A helical minibinder for a bacterial glutamyl-tRNA amidotransferase

The starting design is a 67-residue minibinder that lays two helices across a largely helical surface of its target, a bacterial glutamyl-tRNA amidotransferase. Every structure and binding outcome here is a computer prediction, and none has been measured.

Target sequence: MPTLLEQVTHDIADAMKRKDQAALGPLRMLKAALMNREVEKKKALDEAESIQVVNSLVKQRRDAAEQFRAGGRPELADREQAEIVFLQRYLPPAADEATIASAIDAAIAETGAAGPKDMGKVMKAVTARLAGLSVDGRAVSDAVKKKLAG

Starting binder: HSRRRGRMSDEERRERLKSLLKRIRQAFDFLFIMINMEVDPEEIEEIIEEFFRRLPRLLVLLPIILQ

This is the structural model for those sequences.
């Protein structure tokens, strides 16, 4: 199985053949981010580490989009969002809202959680139940926090 | 979510500024790594141009945060 870095490198070659300028920018930035992480770790990335790089880039863009909208610059927020959509092709399928809510309820039931002190074990159980799916960890953590506070 | 007059707290402002500076620093770190690795010069040029194409958009966040 090709690594994510190998896949991105191949996708750059394909985008160049198709003259797909819109794809080349995000692809080159992703390749650079993956290479930087490999240098930092001094070894090739495994699948989980590669996905972590993509998720970090998504988080940065999500934070920027939120700030652009709050600052009255929705056109710039839209540019950030378009890159998020592009990056999602390199992530596992996104968990929908119903799946996340169900996993949270099941994790609370499984752990016997009663309040905020149980946040850590609930999050561990939620993460396990959502394995193989892409989730916004901040959104999940906020949702769990709300349920345990109530 | 800002205070009732649409302003964010000083703590939130500091965190957003820190996040922006880290993102800008990361972009320059990528450039430094590419140059030192002696990657194909044409590929290096394209990556550098893309970083600088994106930088002005990031800098727009600065006045937004400092409002």
């Amino acid at each position: 199985m090709p690594t994510l870095l190998e896949q991105v490198t191949h996708d750059i070659a394909d985008a160049m053949k198709r003259k797909d300028q819109a794809a080349l920018g995000p692809l080159r930035m992703l390749k650079a981010a993956l290479m930087n992480r490999e240098v930092e770790k001094k070894k090739a990335l495994d699948e989980a580490e590669s996905i972590q790089v993509v998720n970090s880039l998504v988080k940065q863009r999500r934070d920027a989009a939120e700030q652009f909208r709050a600052g009255g610059r929705p056109e710039l927020a839209d540019r950030e969002q378009a890159e998020i959509v592009f990056l999602q092709r390199y992530l596992p399928p996104a968990a929908d809202e119903a799946t996340i809510a169900s996993a949270i309820d099941a994790a609370i039931a499984e752990t016997g959680a009663a309040g905020p002190k149980d946040m850590g074990k609930v999050m561990k159980a939620v993460t396990a139940r959502l394995a193989g799916l892409s989730v916004d960890g901040r959104a999940v953590s906020d949702a769990v926090k709300k349920k345990l506070a109530g | 979510h800002s205070r009732r007059r649409g302003r964010m707290s000083d703590e939130e402002r500091r965190e957003r500024l820190k996040s922006l500076l880290k993102r800008i620093r990361q972009a320059f770190d990528f450039l430094f790594i590419m140059i030192n690795m002696e990657v194909d010069p044409e590929e290096i040029e394209e990556i550098i141009e893309e970083f600088f194409r994106r930088l002005p958009r990031l800098l727009v966040l600065l006045p937004i945060i400092l409002q």

On the binder's first helix, F30, I33, M34 and M37 cover the target's stretch from A32 to V39, while R23 forms a salt bridge with target E80. The second helix runs from target R28, which pairs with binder E46, to target F68, which is surrounded by binder V60, L61 and I64. In between, the binder's R54 and R57 reach the target's acidic E80 and E83, although they also come close to its R61 and R79. Mutations always refer to the binder.

Step 1. The variant with M37I, R54I, L61V and I64A is predicted to lose a great deal of affinity. It has no reliable docked position, so we can only reason from the old contacts. Isoleucine cannot replace the salt bridge from R54 to target E83, and shortening binder L61 and I64 probably leaves target F68 less well covered. The loss cannot be assigned to any one mutation.

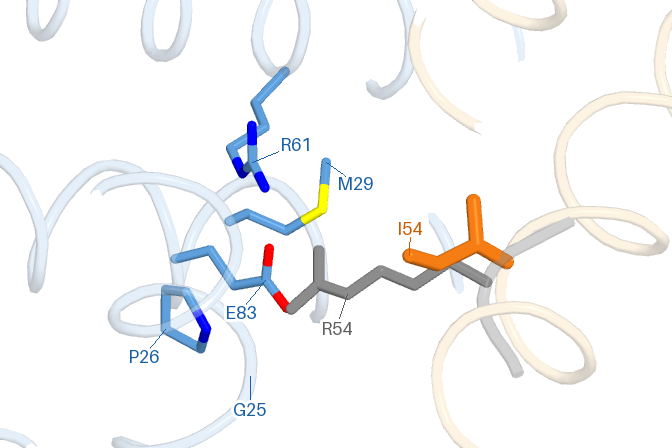
R54I near target M29, R61 and E83, with the old side chain in gray, the new one in orange and target residues in blue. Dashes in these pictures mark polar contacts in a single prediction; only those that persist from model to model count as bonds in the text.

Step 2. After R16T, R23K and I64L, the predicted affinity is far lower, and the binder cannot be placed with any certainty. Threonine probably lacks the reach that lets R16 lie against target Q67. The other mutations look conservative, but lysine has no broad guanidinium group to offer target E80, and leucine presents a different shape to target F68 and G71.

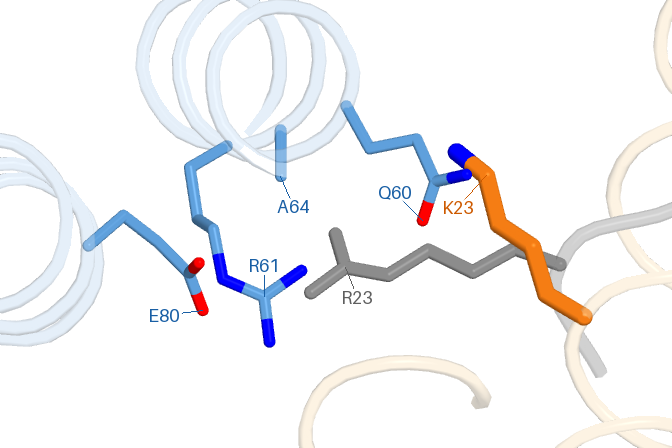
R23K with target Q60, R61, A64 and E80.

Step 3. With L61A and I65F, the binder is expected to bind less readily. The model settles on no arrangement for the pair. Binder L61 sits against target A64, Q67 and F68, and alanine would leave much of that space empty. Position 65 only grazes target Q67, so a ring there may be poorly placed to compensate.

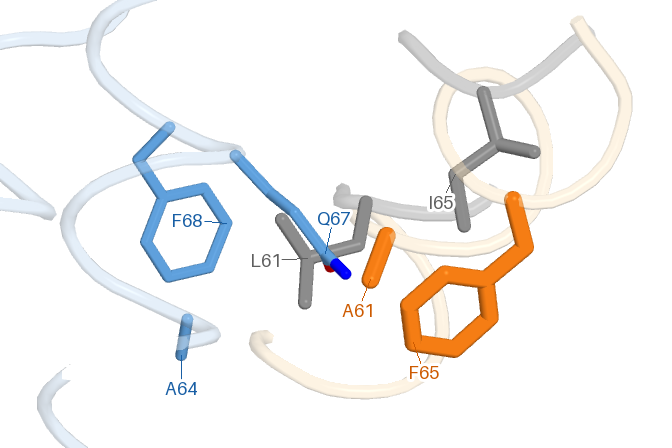
L61A and I65F beside target A64, Q67 and F68.

Step 4. Judged against the best design so far, still the starting one, Q26Y, E50W and R57K confer diminished predicted binding. The docking is again uncertain. Tyrosine replaces a glutamine that hydrogen bonds to target Q60, and tryptophan may be too bulky beside target G25 and M29. Lysine keeps the charge of R57 but may not span target E80 and E83 as arginine does.

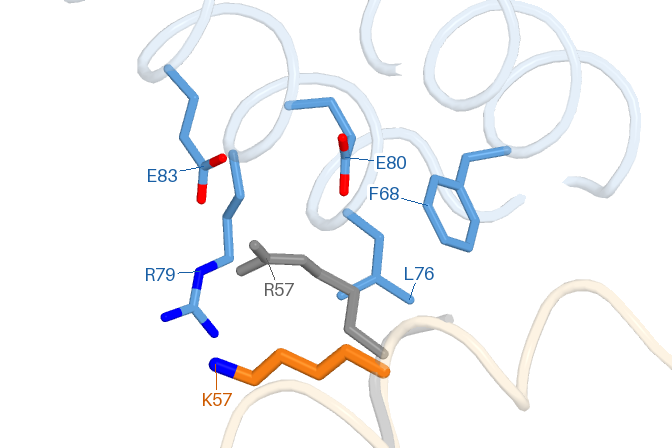
R57K among target F68, L76, R79, E80 and E83.

Step 5. The E50Q, F51I and R57F variant loses heavily in computed affinity and yields no trustworthy complex. Phenylalanine might seem suited to target F68 and L76, but arginine offers both a greasy stem for those residues and a charged tip for E80 and E83. Losing that combination is a plausible cause, though the accompanying mutations near target M29 may contribute.

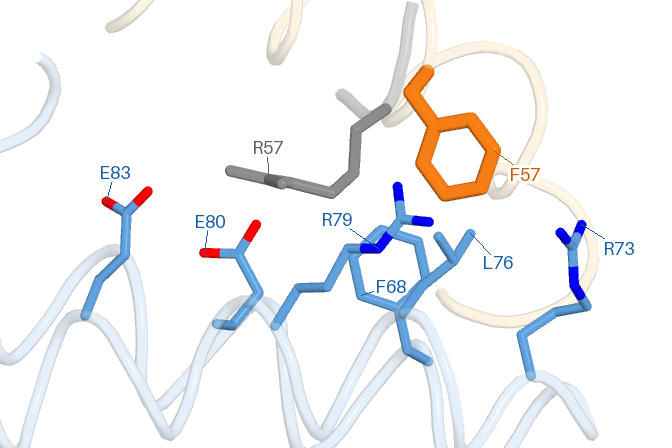
R57F, overlaid on the earlier design's pose, with target F68, L76, E80 and E83.

Step 6. After R23E, R57A and L61I, the modelled affinity is much lower, with no dependable binding mode. Both arginines that pair with target E80 are gone, and a negative charge takes the place of one. Isoleucine also moves the branch point of a side chain that rests against target F68.

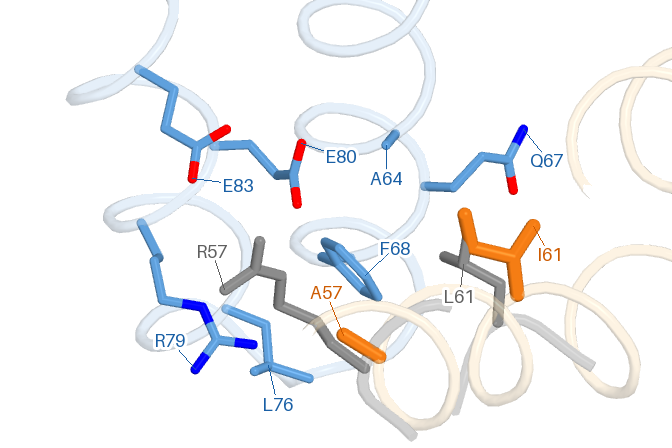
R57A and L61I with target Q67, F68, L76, E80 and E83.

Step 7. Carrying R16D, R23T, I33Q and M37W, the binder is predicted to bind far less readily. Its position on the target is unresolved. Threonine cannot keep the R23 salt bridge to target E80, and both aspartate and threonine are poor helix formers. Further along, a polar glutamine and a bulky tryptophan replace the aliphatic side chains that meet target V39.

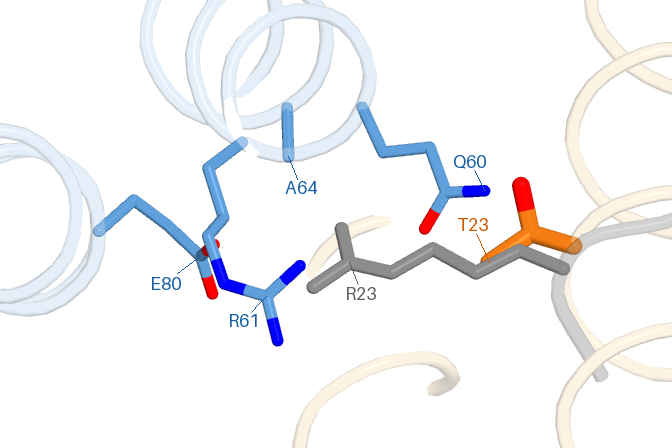
R23T, superimposed on the earlier design's pose, near target Q60, R61 and E80.

Step 8. Compared with the starting design, H1S, S2N and I47Y confer improved predicted binding. The first two positions make no lasting contact before or after, which makes Y47 the likeliest contributor, though it is not tested alone. It gives up isoleucine's contact with target A32 and stays against R28, and an aromatic ring is generally a good partner for arginine. Meanwhile binder F30 reaches target M35, and the backbone at binder Q26 and F30 gains hydrogen bonds to target N36. All three mutations are carried forward.

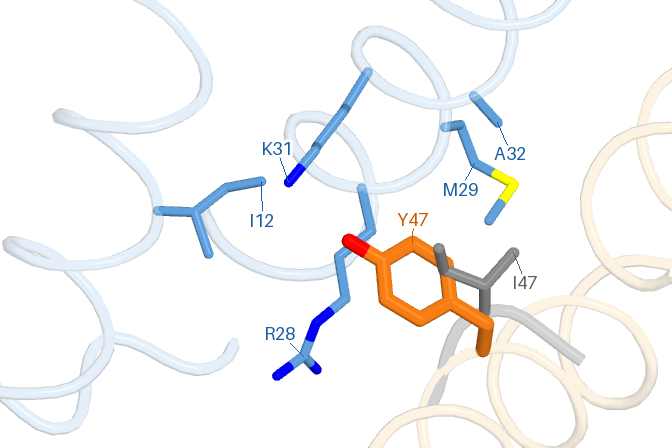
I47Y with target R28, M29, K31 and A32.

Step 9. The R54P, R57H and L61A variant suffers a large drop in predicted affinity and cannot be docked convincingly. Proline is likely to disrupt the second helix, as well as removing a salt bridge to target E83. Histidine is shorter than R57 and mostly uncharged, and alanine again withdraws from target F68.

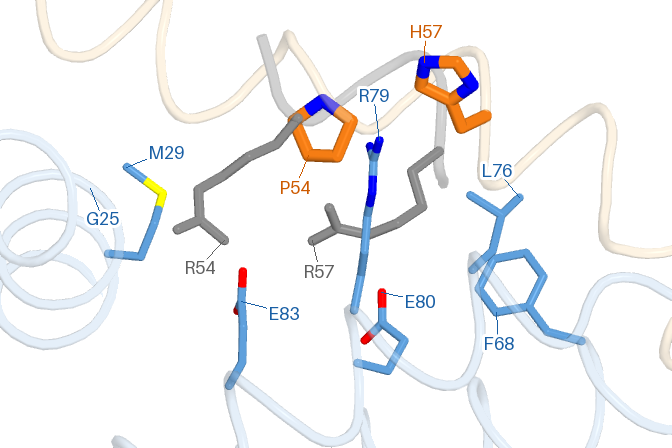
R57H and R54P, laid onto the earlier design's pose, with target M29, L76, E80 and E83.

Step 10. After R3I, I33M and E50K, the computed affinity is far lower, and no clear complex emerges. R3 has no steady partner to lose. Methionine is more flexible than the isoleucine it replaces against target N36 and V39, and E50K adds positive charge to a helix that already faces several target arginines. Either could matter, but the old contacts do not settle it.

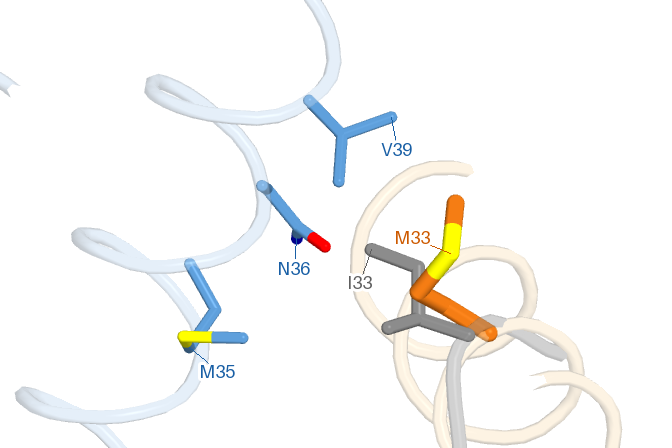
I33M, placed on the earlier design's pose, beside target M35, N36 and V39.

Step 11. With I33L and R53E, the binder is expected to bind more readily. Leucine keeps the contact with target V39 and trades N36 for the more hydrophobic M35. Position 53 stays out of contact, although removing positive charge may suit an arginine-rich surface. The contacts do not really explain the gain, since binder R57 loses its hold on target F68 and E80, and the F30 backbone loses its hydrogen bond to target N36. This variant becomes the best design so far.

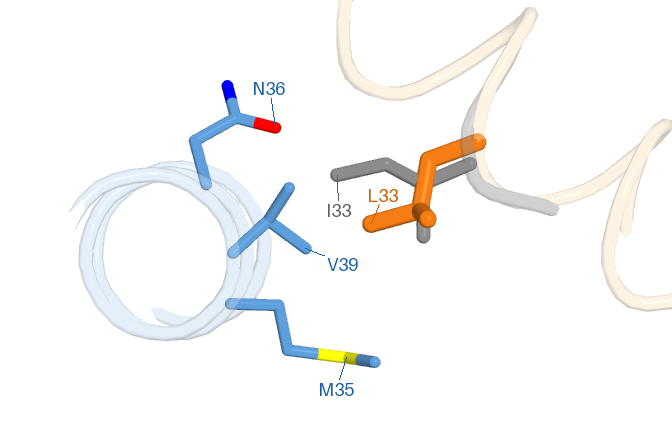
I33L with target M35, N36 and V39.

Step 12. Against that design, E15R, L33I, E43H and V60T confer improved binding in the model. R15 forms a salt bridge with target D63, where glutamate had no partner and the wrong charge. H43 settles against target M16, whereas E43 by now only brushes target K31. The restored I33 touches target A32, M35 and N36, and T60, similar in shape to valine, keeps target F68 and L76 while letting go of R73. Binder F30 shifts toward target R28 and M29, and binder Q26 loses its hydrogen bonds. The new salt bridge is an appealing explanation, but it is not isolated. All four mutations are kept, so leucine at 33 is evidently not essential.

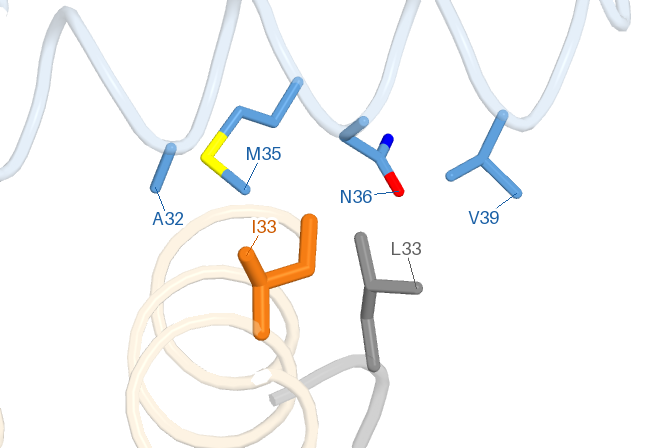
L33I with target A32, M35, N36 and V39.

Step 13. The F30Y and V39K variant roughly keeps its predicted affinity. Tyrosine meets the same target residues as phenylalanine, R28, M29 and A32, so the hydroxyl seems to be tolerated. Lysine in the binder's loop gives up valine's contacts with target K31 and M35 at no obvious net cost. Neither mutation is carried forward.

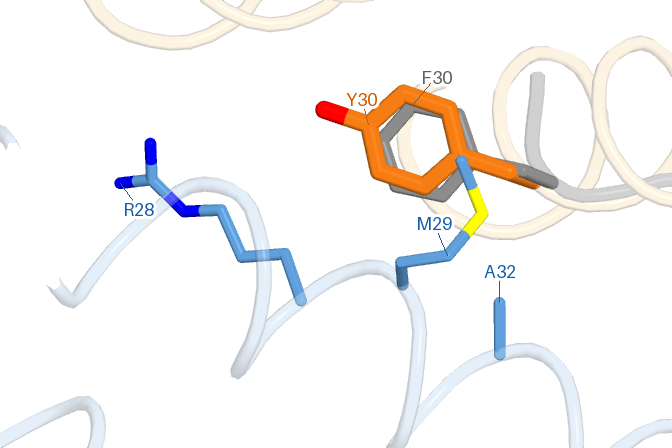
F30Y against target R28, M29 and A32.

Step 14. After R15K and R23K, the predicted affinity is far lower. Both positions keep their charge, yet K15 loses touch with the target, and K23 takes over the salt bridge to target D63 while abandoning E80. Binder E50 also ends up near the like-charged target E83. The inference is that arginine's reach and geometry let the helix engage D63 and E80 together. This fits step 2, which also contains R23K, although neither step tests it alone.

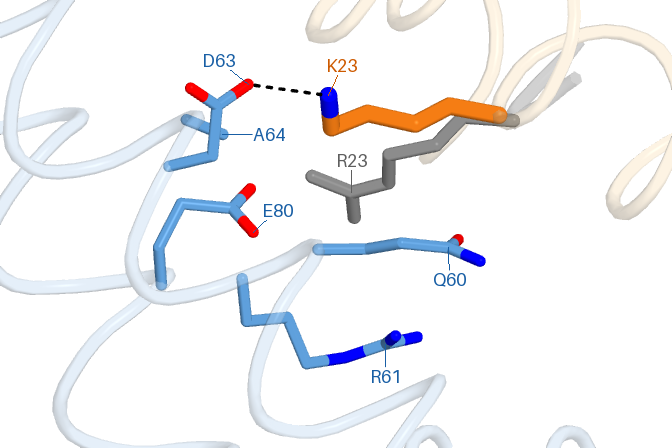
R23K with target Q60, R61, D63 and E80.

Step 15. Given F30L, D40E, H43R and E50Y, the binder is predicted to bind less readily. Y50 looks well accommodated, touching target G25, P26 and M29 and hydrogen bonding to R61 and E83. However, L30 leaves target R28 and M29 for A32, A33 and N36, and R43 leaves target M16 to put its positive charge beside R28. E40 has no lasting contact, and the salt bridge from binder R15 to target D63 disappears. Whatever the tyrosine adds seems to be outweighed.

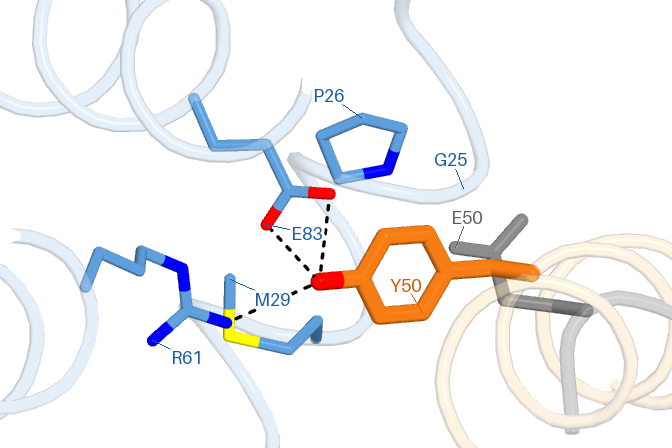
E50Y with target G25, P26, M29, R61 and E83.

Step 16. Relative to the best design so far, I33V and R57A confer greatly diminished predicted binding. Valine keeps target A32 and M35 but loses N36, and alanine keeps target L76 but loses R79. Nearby, binder T60 comes away from target L76 and binder I64 from target F68, and a new salt bridge between binder R25 and target E40 does not rescue the design. R57 has no salt bridge left in the parent design, so its contribution may be to fill space and brace this end of the helix, despite the like charge of target R79.

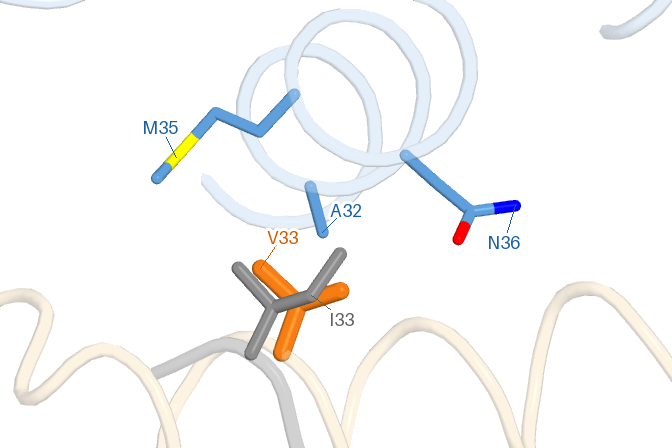
I33V beside target A32, M35 and N36.

Step 17. The F30Y, M34S and I65T variant loses much of its computed affinity. Y30 retains target R28 and M29 but not A32, and S34 cannot reach R28 as methionine does. T65 gains a hydrogen bond to target Q67, while binder I33 and V39 slip off target N36 and M35, respectively. Since F30Y appears tolerated in step 13, suspicion falls on the other two mutations, particularly the loss of methionine's bulk.

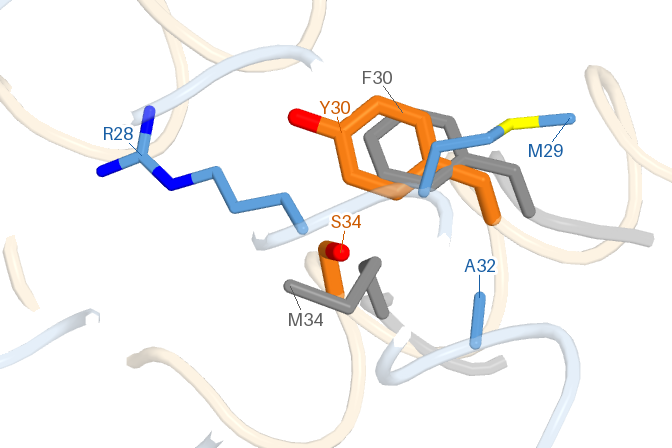
F30Y and M34S with target R28, M29 and A32.

The best design overall comes from step 12. It differs from the start by H1S, S2N, E15R, E43H, I47Y, R53E and V60T, has a confidently modelled interface, and is predicted to bind far better.

Final binder: SNRRRGRMSDEERRRRLKSLLKRIRQAFDFLFIMINMEVDPEHIEEYIEEFFERLPRLLTLLPIILQ

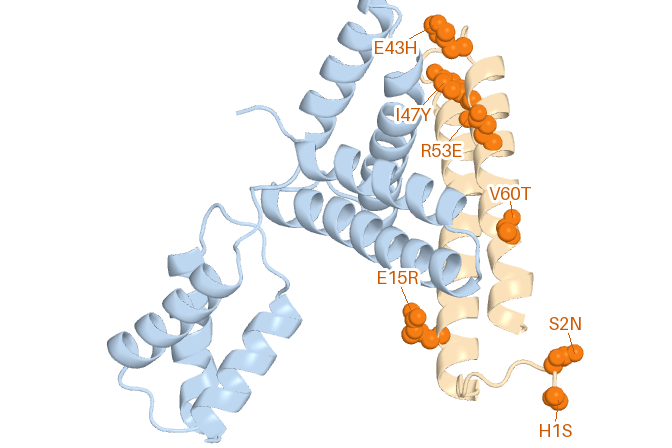
The whole final complex, with the target in pale blue, the binder in pale orange and the side chains that differ from the start as orange spheres.

What the predictions favor for this target is hydrophobic coverage of two patches, with long charged side chains between them. At the patch from target R28 to N36, they favor an aromatic residue at binder position 30, isoleucine or leucine at 33, methionine at 34 and 37, and Y47 and E46 against target R28, with H43 reaching target M16. At the patch around target F68 and L76, they favor L61 and I64, threonine or valine at 60, and a full-length arginine at 57. Between the patches, they favor arginines at binder positions 15, 23 and 54, facing target D63, E80 and E83, respectively.

The models argue against treating lysine as a substitute for these arginines, shrinking the side chains over either patch, putting proline in the second helix, or adding positive charge beside target R28. Every replacement of binder E50 also belongs to a variant with weaker predicted binding. Because the mutations always come in groups, these preferences are inferences from combinations, and they are most persuasive where they recur, as with binder R23, R57 and L61.